Antibody Fv binding to a ParE-like toxin domain-containing protein

The starting antibody Fv covered a surface of strands and loops on a ParE-like toxin domain-containing protein, where hydrophobic side chains lay among charged ones. All structures and binding effects described here were computed, and none was measured.

Target sequence: MKLVAIDRNLKAQKNAQDRIIKKGKELLKAFLRKEVYPKKLRDGYGYKMDINLDWRLFSEDLKVWLIVEHHAYNKLCGVKGTHK

Starting Fv: VH: EVQLVESGGGLVQPKGSLKLSCAASGFTFSDYRMNWVRQAPGKGLEWVARIAIEFLNYATYYADSVKDRFTISRDDSQSMLYLQMNNLKTEDTAMYYCVRGPEIGDSDDDGAYFEYWGQGTLVTVSA VL: DIQMTQSTSSLSASLGDRVTISCRASQDIKKYLNWYQQKPDGTVKVLIYYASKLLSGVPSRFSGSGSGTDYSLTISNLEQEDIATYFCQQSDDSPSTFGGGTKLEIK

The two are predicted to dock like this:
Amino acid sequence: MKLVAIDRNLKAQKNAQDRIIKKGKELLKAFLRKEVYPKKLRDGYGYKMDINLDWRLFSEDLKVWLIVEHHAYNKLCGVKGTHK
Amino acid sequence: EVQLVESGGGLVQPKGSLKLSCAASGFTFSDYRMNWVRQAPGKGLEWVARIAIEFLNYATYYADSVKDRFTISRDDSQSMLYLQMNNLKTEDTAMYYCVRGPEIGDSDDDGAYFEYWGQGTLVTVSA
Amino acid sequence: DIQMTQSTSSLSASLGDRVTISCRASQDIKKYLNWYQQKPDGTVKVLIYYASKLLSGVPSRFSGSGSGTDYSLTISNLEQEDIATYFCQQSDDSPSTFGGGTKLEIK
């Protein structure tokens, strides 16, 4: 996983398109304004906010955030992988 | 093909120390949380420790039964996972498995699971 | 910690049988329940996650069900390769915990 710095407390996977980064920034600002709330992941794995079906904001501590691709379970086609 | 190969198990006396290794191949090791899971002879499985990735400052988590005695670590440049075990007790006797945890992007609302396991390395703590 | 109980430690069945393996949690785990197969050679494979979702490549004769505290794994049309020990695992709360296992043997 190759990461690029976006802001002080925000990184993104290098393959994130500019439109995903823009949406991620807006979502993070909404969280900081208390307009949205992250979903807690089970078993202590952290927190997420969905950008779309393929991308999410992830954090372990609610302070440092990462724009990550949600891995490839094609919900429409049932391809390799068992999610969805 | 994902492979996890543990080594370093053996016979050790109580209060002794041992360091386990796990060589990983067939995937981008640095993208995955890594775990140790153990199985005492004739018993069930017990999660022992987890280490996160570099972005998460390699944060570590331990079962209460091993806290302050065991140290999990990783070397991403060599694709190696380690478990330093100190002050060993007879109840630490088990097969120790290297286990790949979920990639950051793979954690989902449906929870996480341990998809890839090594063959294990046996640790016997006996006086 | 959430205690996971598999009340049956050993089970014998014939080829072609349908078998059901039970798992009970000490509290509601909200379907965050996985099933693992440990072959006699020690290899471990995840079969089912989120109580009922089948991993890719796992035969459709395996199915999972349950909610709350009570869960089960069903194997239909039992085959020789299904000789193994089966473990449930909750992934709702840390630390993740496993059942004691159910060893499946063919008569």

HC and LC mark the binder's heavy and light chains, numbered sequentially rather than by an antibody scheme. Residues without a chain label belong to the target. Each trial was built on and compared with the parent, the best design up to that point.

Trial 1. HC R33H + HC I104N + LC K53N weakened predicted binding. HC Arg33 had lain against Tyr45 and hydrogen-bonded to its backbone, HC Ile104 had rested on Phe58, and LC Lys53 had no stable contact. The variant could not be placed reliably, but polar asparagine may have suited Phe58 poorly.

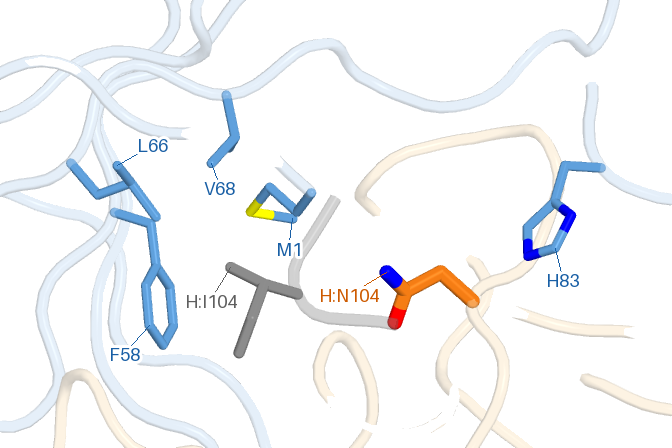
HC I104N overlaid on the earlier pose near Phe58, Leu66 and Val68, with the old side chain gray, the new one orange and target residues blue. Throughout, dashed lines are the polar contacts of just the one model drawn; the text goes by what most predictions agree on, which may be fewer bonds.

Trial 2. HC P102I + HC S107R + HC A112K was expected to be a weaker binder, and its position was uncertain. In CDR-H3, HC Pro102 and HC Ala112 had flanked Tyr45, while HC Ser107 grazed Leu41, Tyr45 and Arg56. Larger side chains may have crowded the tyrosine, and added positive charge may have been unwelcome near Arg56.

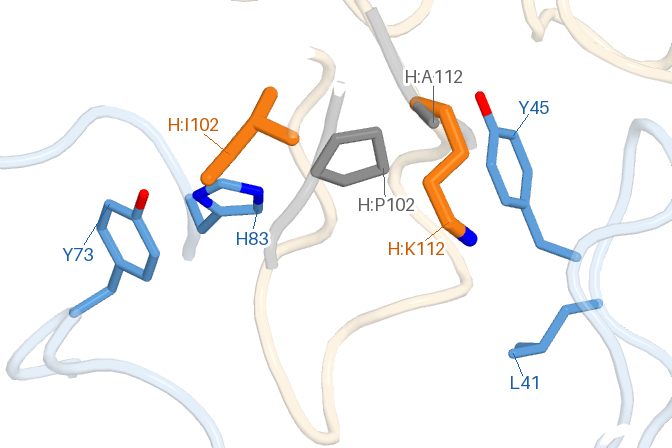
HC A112K and HC P102I overlaid on the earlier pose, with Leu41, Tyr45 and Tyr73.

Trial 3. HC G105S alone made predicted binding much weaker, leaving no dependable pose. This CDR-H3 glycine had only brushed Arg56 and the stretch from Val68 to His71. The loop may have needed the close approach or backbone angles that glycine allows.

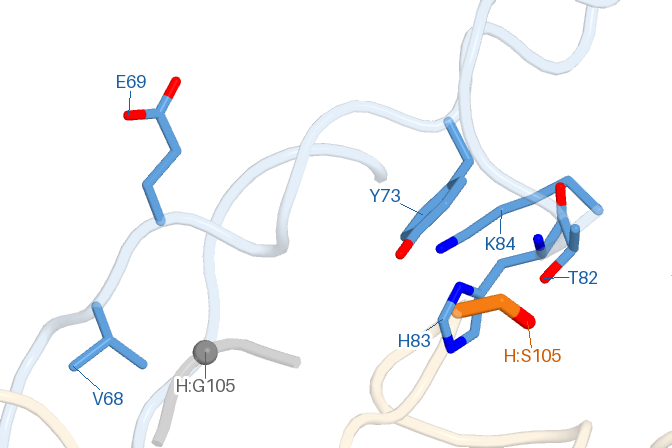
HC G105S overlaid on the earlier pose, near Val68, Glu69 and Tyr73.

Trial 4. With HC F114V, predicted binding was weaker and the placement unresolved. The phenylalanine had only marginal contact with Tyr45, too little to explain the result. Its ring may instead have supported the base of CDR-H3.

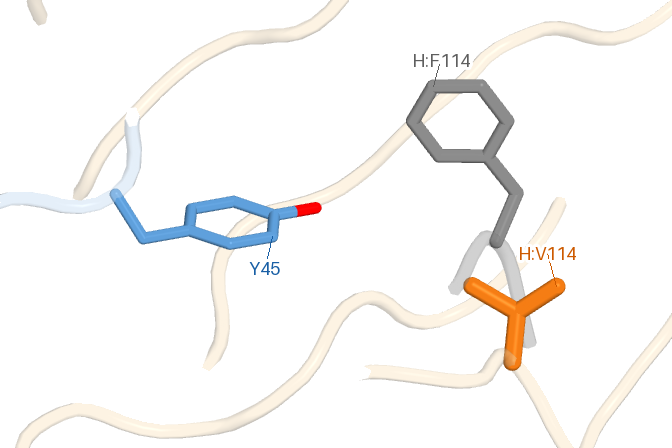
HC F114V beside Tyr45.

Trial 5. HC E103K strengthened predicted binding and was carried forward. The CDR-H3 glutamate had skimmed Met1 and His71, and the lysine skimmed only Met1. Elsewhere, HC Phe55 gained contact with Phe58. No new salt bridge appeared, so the contacts did not clearly explain why reversing the charge helped.

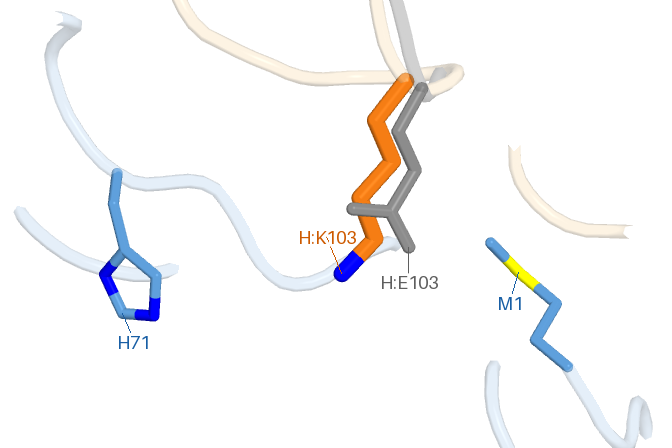
HC E103K with Met1 and His71.

Trial 6. HC D31P + HC R50A + HC F55R was expected to be a much weaker binder and had no credible pose. HC Asp31 had hydrogen-bonded to the Met1 backbone, and HC Arg50 had leaned on Tyr45. HC Phe55, in CDR-H2, had occupied a largely hydrophobic patch of Leu3, Lys11, Phe58, Val64, Trp65 and Leu66. Arginine was probably a poor fit there, though any of the three substitutions could have contributed.

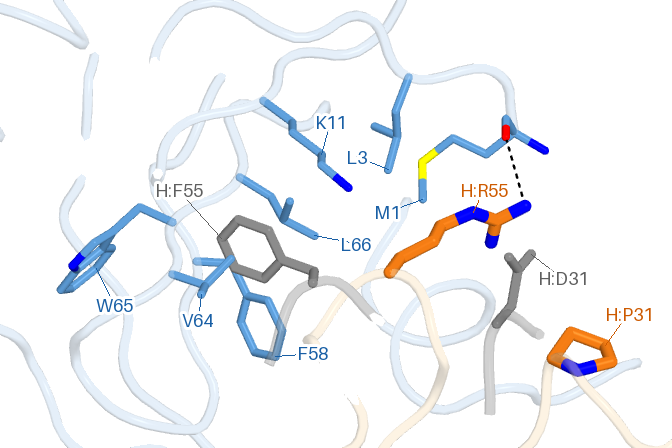
HC F55R and HC D31P with Met1, Leu3, Lys11, Val64 and Leu66.

Trial 7. HC A52S + HC L56M + HC Y113W gave stronger predicted binding and became the parent. In CDR-H2, HC Ser52 hydrogen-bonded to Glu60, which the alanine side chain could not do, and HC Met56 kept the leucine's contacts with Phe58 and Glu60. HC Trp113 reached Tyr73, where the old tyrosine had no lasting contact. The pose shifted, bringing LC Tyr49, LC Leu55 and LC Ser56 onto Tyr73 too, while HC Phe55 left Phe58 and HC Ile104 left Met1. The wider interface plausibly helped, but no substitution was tested separately.

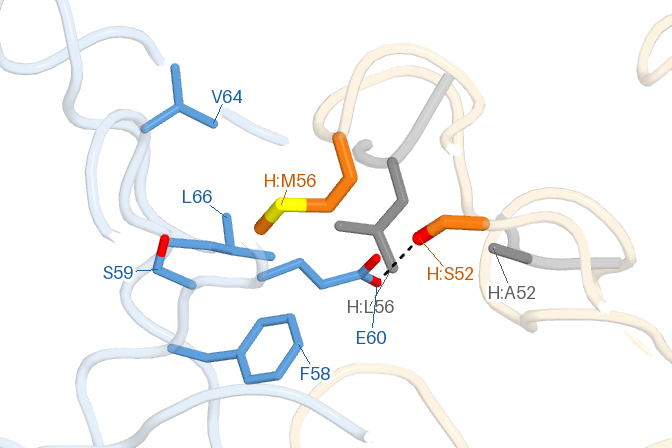
HC L56M and HC A52S with Phe58, Glu60, Val64 and Leu66.

Trial 8. Predicted binding was much weaker with HC T28V + HC D106E + LC D92R, and no trustworthy complex emerged. HC Thr28 and HC Asp106 had made only glancing contacts. LC Asp92, in CDR-L3, had formed a salt bridge with Arg42 and a backbone hydrogen bond with Asp43. Replacing that attraction with two facing arginines was the likeliest cause.

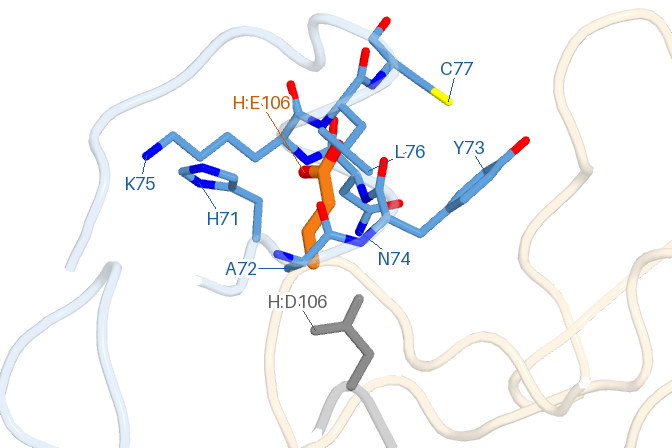
HC D106E overlaid on the earlier pose, near His71, Tyr73 and Asn74.

Trial 9. HC M56D + HC G105A + LC D93N weakened predicted binding greatly. HC Asp56 lost the methionine's contact with Phe58 and set a negative charge beside Glu60, and the bond from HC Ser52 to Glu60 disappeared. HC Ala105 kept the backbone bond to Arg56 and added contacts with Phe58 and Val68, while LC Asn93 stayed marginal to Asp43. Repulsion probably contributed, as might the loss of glycine.

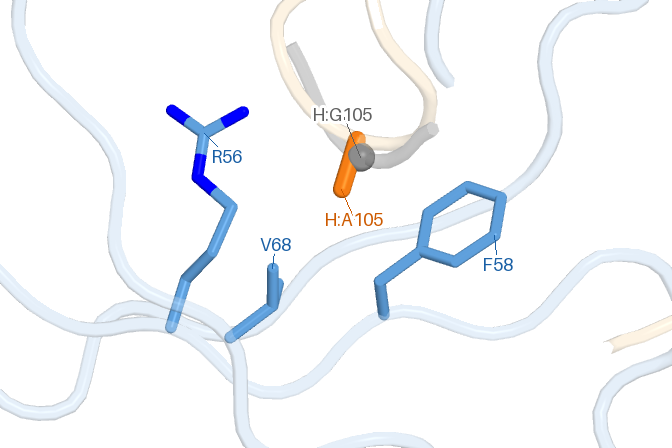
HC G105A with Arg56, Phe58 and Val68.

Trial 10. HC F55L + HC G111A was expected to be a much weaker binder. In a shifted pose, HC Leu55 kept Leu3 and Leu66 but exchanged Lys11, Val64 and Trp65 for Met1 and Leu76. HC Ala111 came just within reach of Gly78 and Lys80. The hydrogen bonds from HC Asp31 to Met1 and HC Gly105 to Arg56 were lost, despite gains in CDR-L3. Leucine may have filled the patch less well than a flat ring.

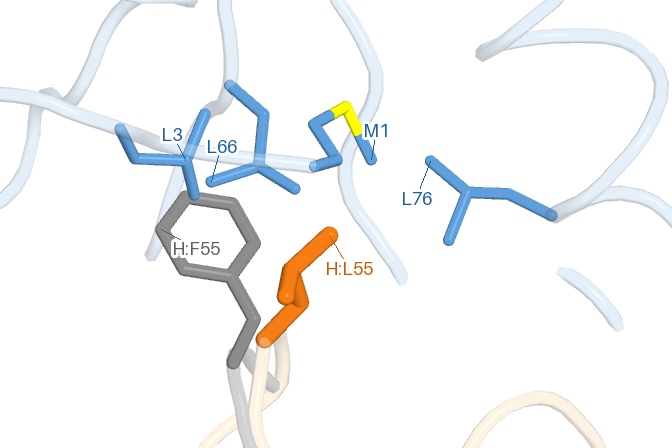
HC F55L with Met1, Leu3, Leu66 and Leu76, the old binder overlaid on the new pose.

Trial 11. HC A112V left predicted binding about the same, so the parent stayed. Valine retained Tyr45 and also reached Arg42, and LC Ser91 gained a backbone bond with Asp43. However, HC Gly105 lost its bond to Arg56 and HC Ser107 left Tyr45. These changes may have cancelled out.

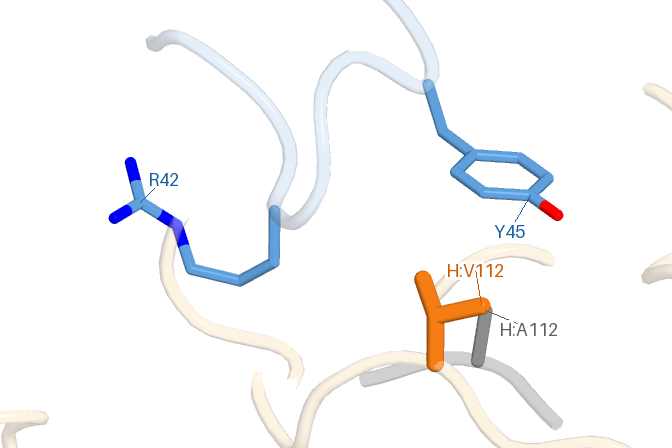
HC A112V with Arg42 and Tyr45.

Trial 12. HC D31T + HC D108N + LC S91V gave weaker predicted binding. HC Thr31 still touched Met1 but lacked the hydrogen bond. HC Asn108 traded a salt bridge with Arg56 for contacts with Leu41, Tyr45 and the Arg42 backbone. LC Val91, like the serine, only grazed Arg42 and Asp43. HC Gly105 also lost its bond to Arg56, and the new contacts apparently did not repay these polar losses.

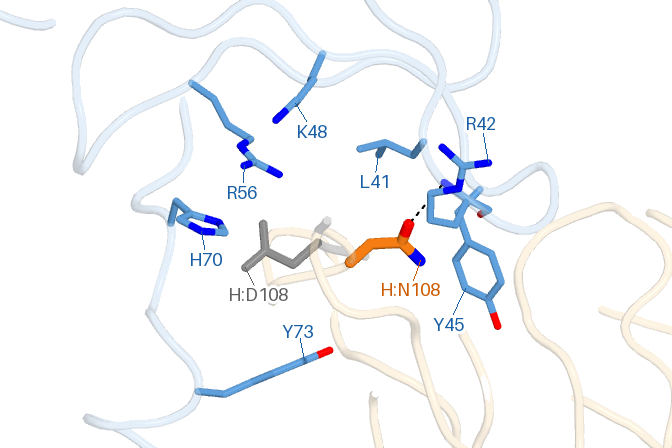
HC D108N with Leu41, Arg42, Tyr45 and Arg56.

Trial 13. For HC D109F + LC L54Y + LC S96R, predicted binding was much weaker and the pose indeterminate. HC Asp109 had formed salt bridges with Lys39 and Lys48, which phenylalanine could not replace. LC Leu54 had been at the fringe of Tyr73, and LC Ser96 had bonded through its backbone to Asp43. Lost charge pairing or crowding by the arginine could have been responsible.

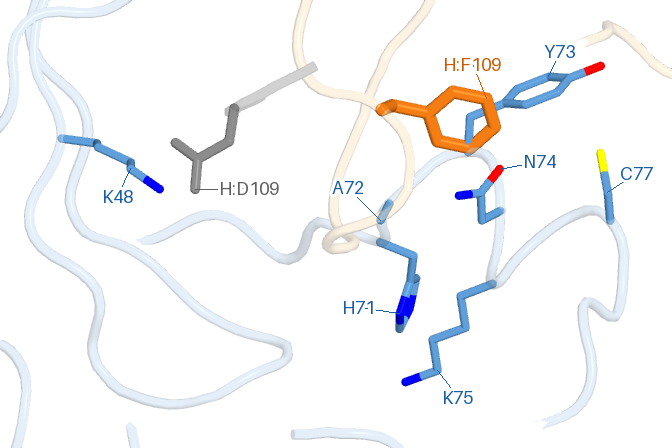
HC D109F overlaid on the earlier pose, with Lys48, His71 and Tyr73.

Trial 14. HC F55L + HC G105L + LC S94K was expected to be a weaker binder. Again the pose moved, HC Leu55 gave up Lys11, Val64 and Trp65, and HC Asp31 left Met1. HC Leu105 lost the backbone bond to Arg56 but formed one to His70 and lay against Lys48, Arg56, Phe58 and His70. LC Lys94 touched Gly44 instead of Asp43, and HC Trp113 left Tyr73. The echo of trial 10 suggested that losing the HC Phe55 ring mattered.

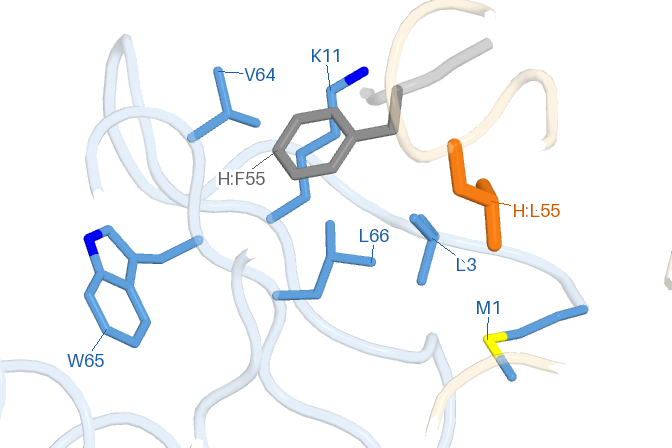
HC F55L with Met1, Leu3, Lys11, Val64, Trp65 and Leu66.

Trial 15. HC F55Y made predicted binding stronger and was retained. The ring stayed against Leu3, Lys11 and Leu66, though no longer Val64 or Trp65, and gained a hydrogen bond to the Leu3 backbone. HC Met56 extended to Val64 and Leu66, and HC Ile104 regained Met1. Tyrosine seemed to suit a hydrophobic patch edged by accessible backbone.

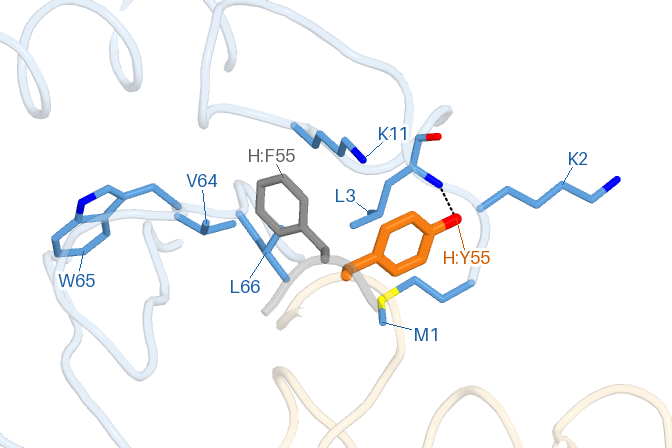
HC F55Y with Leu3, Lys11, Val64, Trp65 and Leu66.

Trial 16. HC R33F + HC I104V was expected to be a stronger binder and was kept. In CDR-H1, HC Phe33 lay against Tyr45 and Glu60, giving up the arginine's hydrogen bond and salt bridge to them. HC Val104 held Phe58 but not Met1. HC Tyr55 regained Val64 and switched its bonding from the Leu3 backbone to that of Leu10 and Lys11. A better nonpolar fit may have outweighed the polar losses, though neither substitution was isolated.

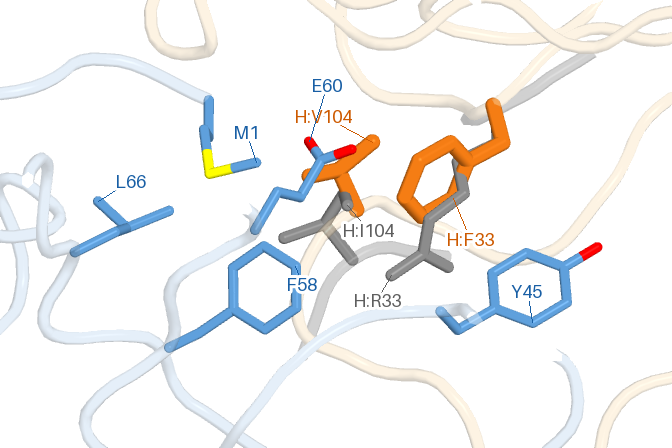
HC I104V and HC R33F with Met1, Tyr45, Phe58 and Glu60.

The design from trial 16 was the best overall, with a confidently modelled interface and much stronger predicted binding than the start. It carried HC R33F + A52S + F55Y + L56M + E103K + I104V + Y113W, and an unchanged LC.

Final Fv: VH: EVQLVESGGGLVQPKGSLKLSCAASGFTFSDYFMNWVRQAPGKGLEWVARISIEYMNYATYYADSVKDRFTISRDDSQSMLYLQMNNLKTEDTAMYYCVRGPKVGDSDDDGAWFEYWGQGTLVTVSA VL: DIQMTQSTSSLSASLGDRVTISCRASQDIKKYLNWYQQKPDGTVKVLIYYASKLLSGVPSRFSGSGSGTDYSLTISNLEQEDIATYFCQQSDDSPSTFGGGTKLEIK

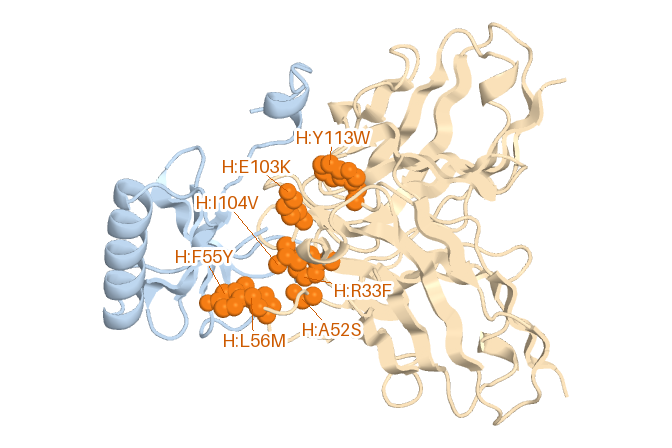
The final complex, with the target pale blue, the binder pale orange and the substituted side chains as orange spheres.

The predictions favored an aromatic ring at HC 55, preferably tyrosine, to cover Leu3, Lys11 and Leu66 and bond to nearby backbone. They favored nonpolar side chains at HC 56 and 104 against Phe58, and hydrogen-bond donors at HC 52 and 61 for Glu60. Tyr45 was best enclosed by HC Phe33, Arg50, Pro102 and a small residue at HC 112, while Tyr73 was covered by HC Trp113 and the LC. Aspartates suited LC 92, facing Arg42, and HC 108 and 109, near Lys48 and Arg56; HC Asp31 held the Met1 backbone. Much of this evidence came from combined substitutions.

Single substitutions favored lysine over glutamate at HC 103 and keeping HC Gly105 and HC Phe114. The predictions argued against leucine or arginine at HC 55, an acid beside Glu60, arginine opposite Arg42, and removing the aspartates that paired with the target's basic residues.